Q: What surface of the target does this binder cover? The target is a response regulator from Alphaproteobacteria, possibly a single domain of it, and the binder is an 84-residue minibinder.

Target: MSTRPSPLTGLRILVVDDEPLVALMIEDLLADLGCEVVGPVASVADALPLAQIAGLSGALLDVNLGDEVVYPVAEVLQRAGIPFAFVTGYAGLGVAPEFAGAPVLRKPLDIYRFEEQVVAALLGTHSPGSVSLIEPPALS

Starting binder: SRRARRQRLYRRLIRRFLRDYGHISPEELARRLERDPRYVHEVELMEDLIEYYMSEELSDDPELRRLVERAAEFLARLEEALAR

Co-folded model of the target and the binder:
Amino acid sequence: MSTRPSPLTGLRILVVDDEPLVALMIEDLLADLGCEVVGPVASVADALPLAQIAGLSGALLDVNLGDEVVYPVAEVLQRAGIPFAFVTGYAGLGVAPEFAGAPVLRKPLDIYRFEEQVVAALLGTHSPGSVSLIEPPALS
Amino acid sequence: SRRARRQRLYRRLIRRFLRDYGHISPEELARRLERDPRYVHEVELMEDLIEYYMSEELSDDPELRRLVERAAEFLARLEEALAR
């Protein structure tokens, strides 16, 4: 990892998550992989303008942002053809049917598999079998 | 090095956890966990970090060791509060 550039290096990735430790971890892991982190931001209102910036390469979106859900941001990204993944707690019960094909990463995020999961989700070309990205092996 | 980056990450996350939650009594945090799943995710993250710390044998960083000891003690008291 540290001796070889990540496939994510140089990408501009939006992070939307209202849990401070999770947001800090994602930001730090992406920065270590050479990404330009857009955000992190904790609300739809703050995320919407960032979802529309030029050159955005992808996004990691927490489904639940306190009193609201992230779907308006996902709609903007989807219309723009920008790949994104949801980051969510157990079961993924908050994902609306219109986004059922989107990749989902389960919290808590596994630092050992973070790079491979994000690469698969954002660069692995929209596989209809997004469920396979949810169930990686546990901590190895 | 990867080891040093991991130690830096863990120090940052554990310091932030203790700053955000360390002033809340374990009994009060237990009540909040019942009402708000966001607290659950943050606690689960911290439990995983302690497991990673142990499995990676990172105790040669004295500051990180001290932070982990504090976080683990807090989580143990939280577990006791949840059991009541």

A: It covers a helix bearing the target's hydrophobic L21, V22, L24 and M25, flanked by acidic D18, E19 and D28, and a loop running from K107 to Y112. The binder lays its first and third helices across this patch. All structures here are computed rather than measured, so every effect on binding is a prediction.

Q: Is R16Y predicted to strengthen binding to the target?

A: No, predicted binding gets much weaker. R16, in the binder's first helix, lies against the target's L21 and L24. Tyrosine keeps both and reaches P20, but the binder's E42 loses its hydrogen bond to the backbone of target V22. The ring may shift the fit nearby. R16 stays.

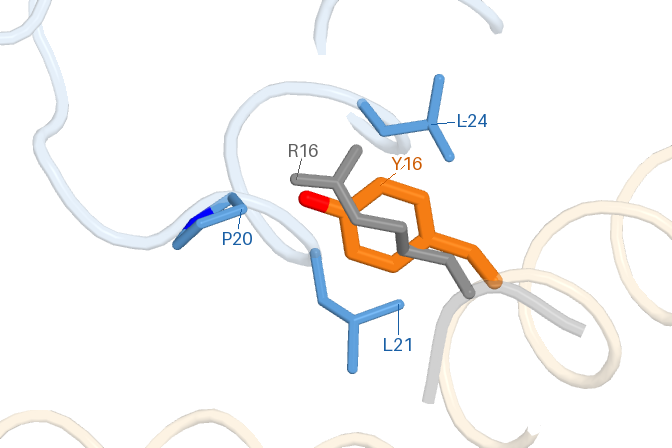
R16Y beside target P20, L21 and L24, with the old side chain gray, the new one orange and target residues blue. These views use one predicted model apiece and draw its polar contacts as dashes; the text goes by what most predictions agree on, which may be fewer bonds.

Q: Does Y10T give better predicted affinity than the best design so far?

A: No, far poorer predicted affinity. Y10, also in the first helix, rests on target I111, which threonine scarcely reaches. The binder's Y52 loses I111 too, and new hydrogen bonds elsewhere do not compensate. This hydrophobic residue seems to need a large partner, so Y10 stays.

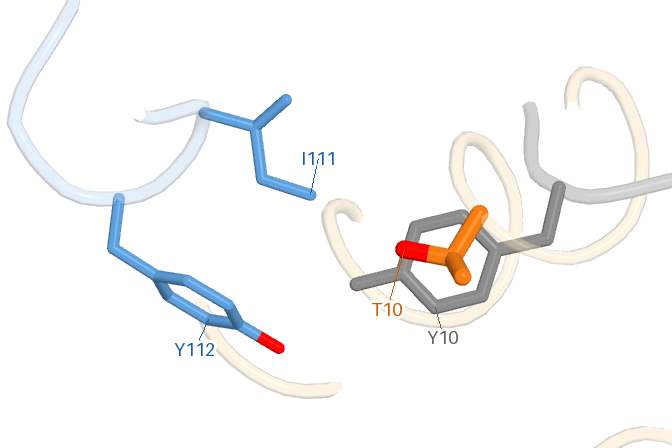
Y10T with target I111 and Y112.

Q: Should R5M go into the affinity-maturation round?

A: No; it is predicted to undermine binding. R5, in the first helix, only grazes target D32, whereas methionine settles against it. The added contact does not explain the decline, though removing a positive charge near an acidic surface may contribute.

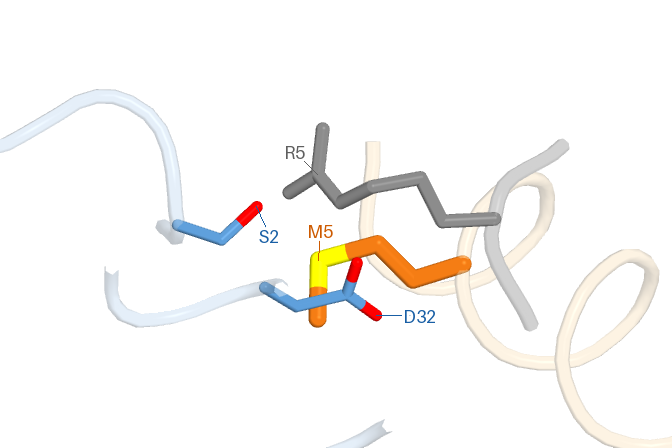
R5M with target S2 and D32.

Q: Is the D48Q candidate expected to bind worse than the best design so far?

A: No, it is expected to bind better. D48, in the third helix, hardly meets target P108, while the longer, neutral glutamine lies against its ring. The binder's H41 also gains contact with target G89, and its Y52 a hydrogen bond to target D110. Extra reach and less negative charge near D110 may both help. D48Q is carried forward.

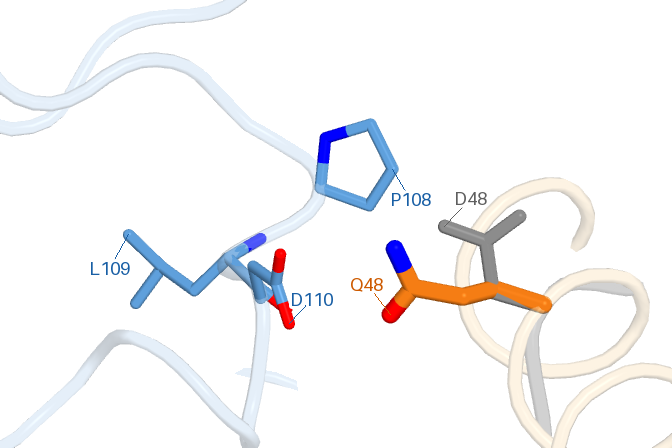
D48Q with target P108, L109 and D110.

Q: How does Y52M look for binding?

A: Poor; modelled binding deteriorates sharply. At this third-helix position, methionine keeps tyrosine's contacts with target I111 and Y112 but cannot make its hydrogen bond to D110. The binder's H41 also loses touch with target G89 and K107. Hydrophobic contact alone appears insufficient, so Y52 stays.

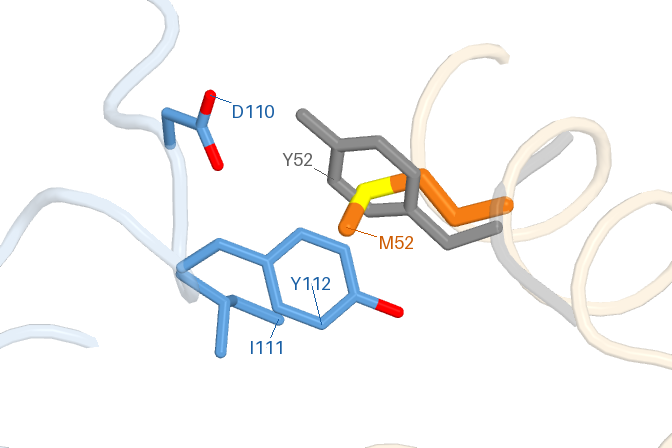
Y52M with target D110, I111 and Y112.

Q: Does E42W strengthen the predicted binding?

A: No, it is predicted to get much weaker. E42, in the third helix, sits against target E19 and L21 and hydrogen-bonds to the backbone of L21 and V22. The tryptophan candidate has no reliable placement, so its contacts are unknown. The bulky ring plausibly cannot fit there, and E42 stays.

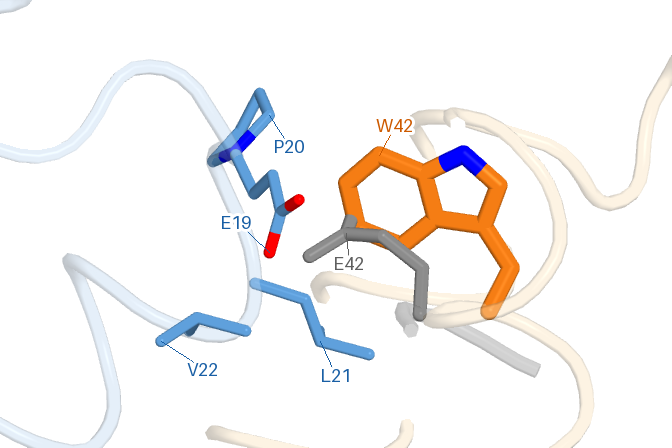
E42W laid onto the earlier design's pose, with target E19, P20, L21 and V22.

Q: Does E56D give better modelled affinity than the best design so far?

A: No, about equal modelled affinity. E56, in a binder loop, touches target Y112 and hydrogen-bonds to it. The shorter aspartate keeps only the hydrogen bond, which may be the part that matters. Elsewhere, binder R5 gains a salt bridge to target D32, while binder Q48 leaves target P108. E56 is retained.

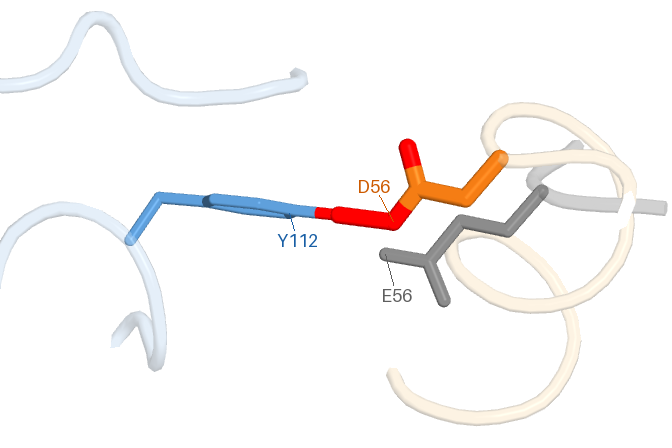
E56D with target Y112.

Q: Does E56K belong in the affinity-maturation round?

A: No; it is predicted to undermine binding severely. This candidate cannot be positioned on the target with any certainty. Lysine reverses the charge and cannot accept a hydrogen bond from target Y112. Since aspartate is tolerated, an acidic group seems to be the useful feature here.

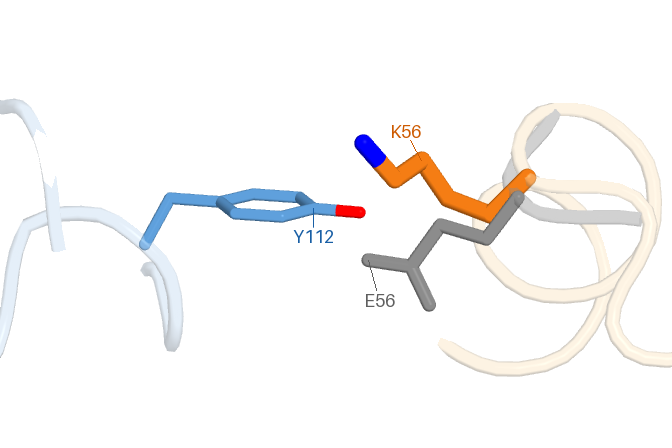
E56K laid onto the earlier design's pose, with target Y112.

Q: Is the E42A candidate predicted to bind worse than the best design so far?

A: Yes, the prediction is far worse. Alanine gives up glutamate's backbone hydrogen bonds and its contact with target E19, and only brushes L21. The binder's L45 also loses target V22. In this design, glutamate appears to hold the third helix against the start of the target's helix, and it stays.

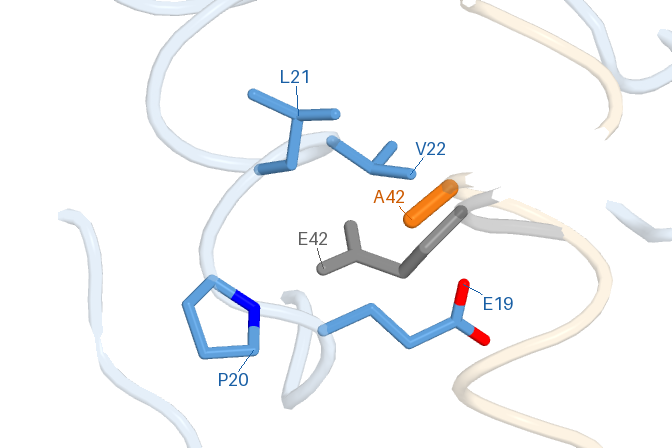
E42A with target E19, P20, L21 and V22.

Q: How does L45I look for binding?

A: Unremarkable, with predicted binding essentially unchanged. From the third helix, either side chain covers target L21, V22 and M25, suggesting that this hydrophobic patch accepts both shapes. The binder's Q48 trades its contact with target P108 for backbone hydrogen bonds to L109 and I111, among other shifts that bring no net gain. L45 stays.

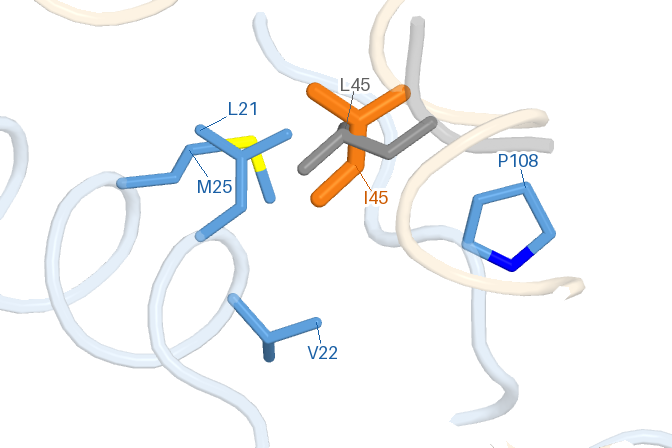
L45I with target L21, V22, M25 and P108.

Q: Is H41D expected to strengthen binding?

A: Yes, it strengthens predicted binding. H41, in the third helix, touches target E19, G89 and K107 and hydrogen-bonds to E19. Aspartate keeps these neighbours but replaces that bond with a salt bridge to K107 and a hydrogen bond to the backbone of target Y90. The binder's V40 now meets Y90 as well. These gains apparently outweigh placing a negative charge near E19. H41D is carried forward with D48Q.

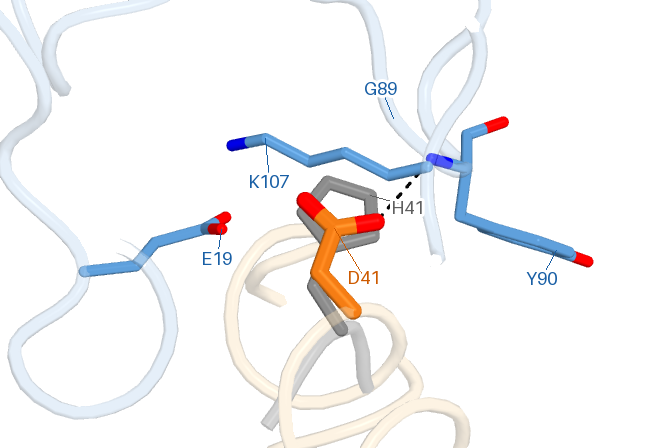
H41D with target E19, G89, Y90 and K107.

Q: With D41 in the binder, does E42A give better predicted affinity than the best design so far?

A: No, about equal predicted affinity, although the same substitution is very costly alongside H41. Alanine keeps contact with target E19 but loses L21 and the hydrogen bond to its backbone, while the binder's Y21 gains a hydrogen bond to E19. Perhaps D41 now secures the third helix, leaving less to depend on E42. A substitution's effect can change with its neighbours. E42 is retained.

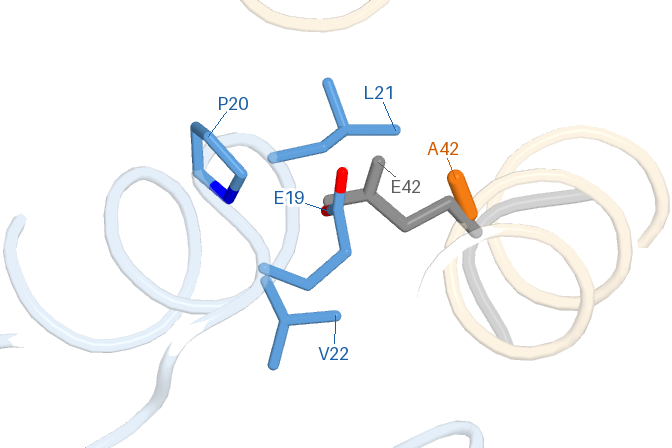
E42A in the binder carrying D41, with target E19, P20, L21 and V22.

Q: Should M46N go into the affinity-maturation round?

A: No; it is expected to undermine binding badly. M46, in the third helix, makes only glancing contact with target L21, and the asparagine candidate yields no dependable bound arrangement. So faint a contact does not explain the loss. Methionine may support the binder's own hydrophobic packing, which a small polar residue would disturb.

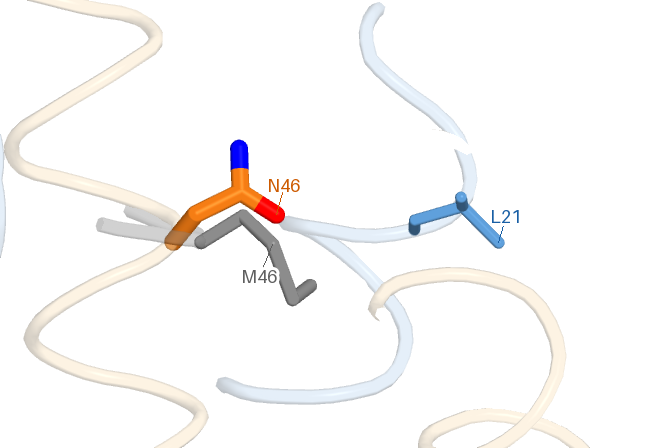
M46N laid onto the earlier design's pose, with target L21.

Q: Is the L9V candidate modelled as binding worse than the best design so far?

A: Yes, its modelled binding is worse. L9, in the first helix, leans on target D28. The shorter valine only skims D28, L29, D32 and I111, and a new salt bridge from binder R8 to target D32 does not make up the difference. Leucine's reach and greater preference for helices may both count. L9 stays.

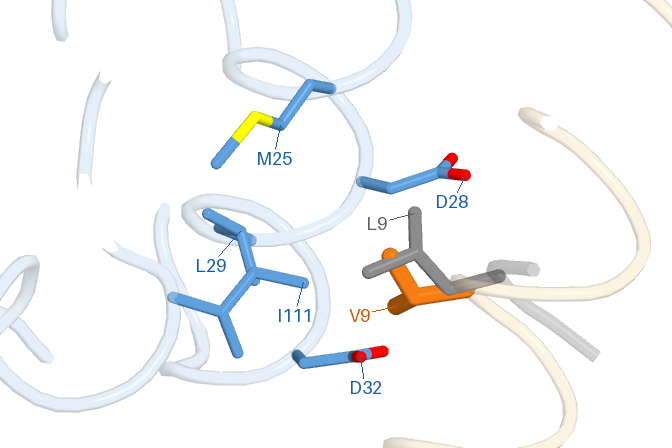
L9V with target M25, D28, L29, D32 and I111.

Q: How does L13I look for binding?

A: Unremarkable, with computed binding about the same. L13, in the first helix, nestles among target L21, L24 and M25. Isoleucine loses L21 but keeps the others. The binder's F17 and L45 still cover L21, which may be why the loss is tolerated. L13 stays.

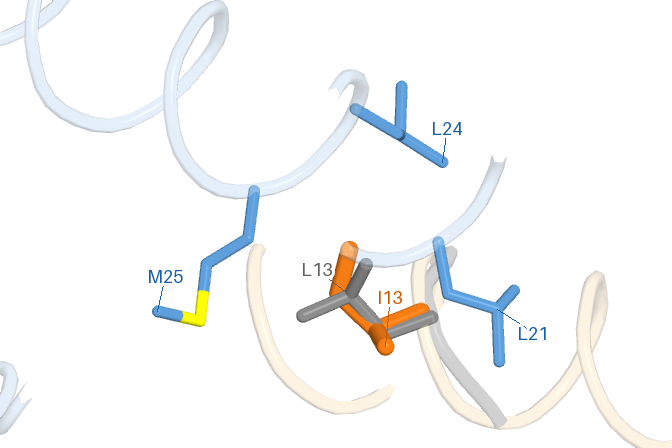
L13I with target L21, L24 and M25.

Q: Does D41Q strengthen the predicted binding?

A: No, predicted binding gets much weaker. Glutamine still touches target E19 and K107, but the salt bridge, the hydrogen bond to the Y90 backbone and the G89 contact disappear. Binder V40 also parts from Y90. Relieving the repulsion with E19 seems worth much less than aspartate's interactions, so D41 stays.

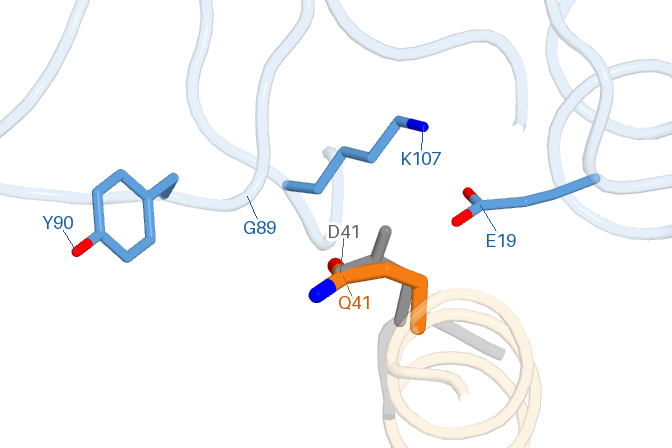
D41Q with target E19, G89, Y90 and K107.

Q: Which design is best overall?

A: The one carrying H41D and D48Q. It is predicted to bind far better than the starting design, and its interface is modelled with confidence.

Final binder: SRRARRQRLYRRLIRRFLRDYGHISPEELARRLERDPRYVDEVELMEQLIEYYMSEELSDDPELRRLVERAAEFLARLEEALAR

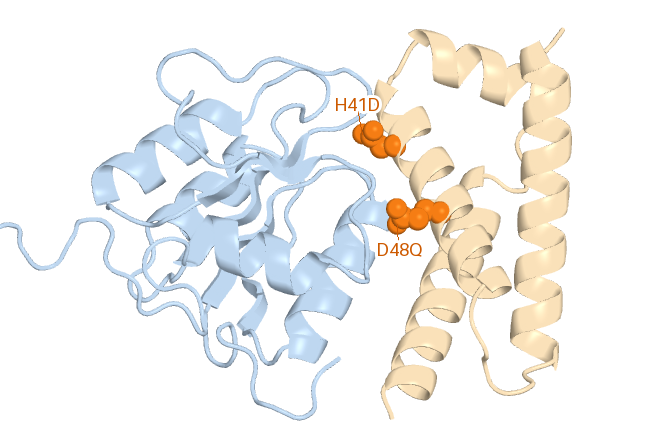
The whole final complex, with the target pale blue, the binder pale orange and the side chains from H41D and D48Q as orange spheres.

Q: What does this target want from a binder?

A: The predictions favor a hydrophobic centre with well-placed polar groups around it. Binder positions 13 and 45 cover the target's patch around L21 and M25, and each accepts leucine or isoleucine. Tyrosine is favored at binder position 10, against target I111, and at 52, where it also hydrogen-bonds to target D110.

Around that centre, they favor aspartate at binder position 41 for the target's K107 and Y90 backbone, glutamine at 48 against target P108, and either acidic residue at 56 for target Y112. Glutamate at 42 suits the backbone at the start of the target's helix, though alanine does about as well once D41 is present.

They disfavor shortening the binder's L9 or Y10, placing bulky aromatics at 16 or 42, putting methionine at 5 or 52, neutralizing D41, reversing the charge at 56, and making M46 small and polar. The results at binder positions 5 and 46 also suggest caution with residues that hardly touch the target, since these can still matter to predicted binding.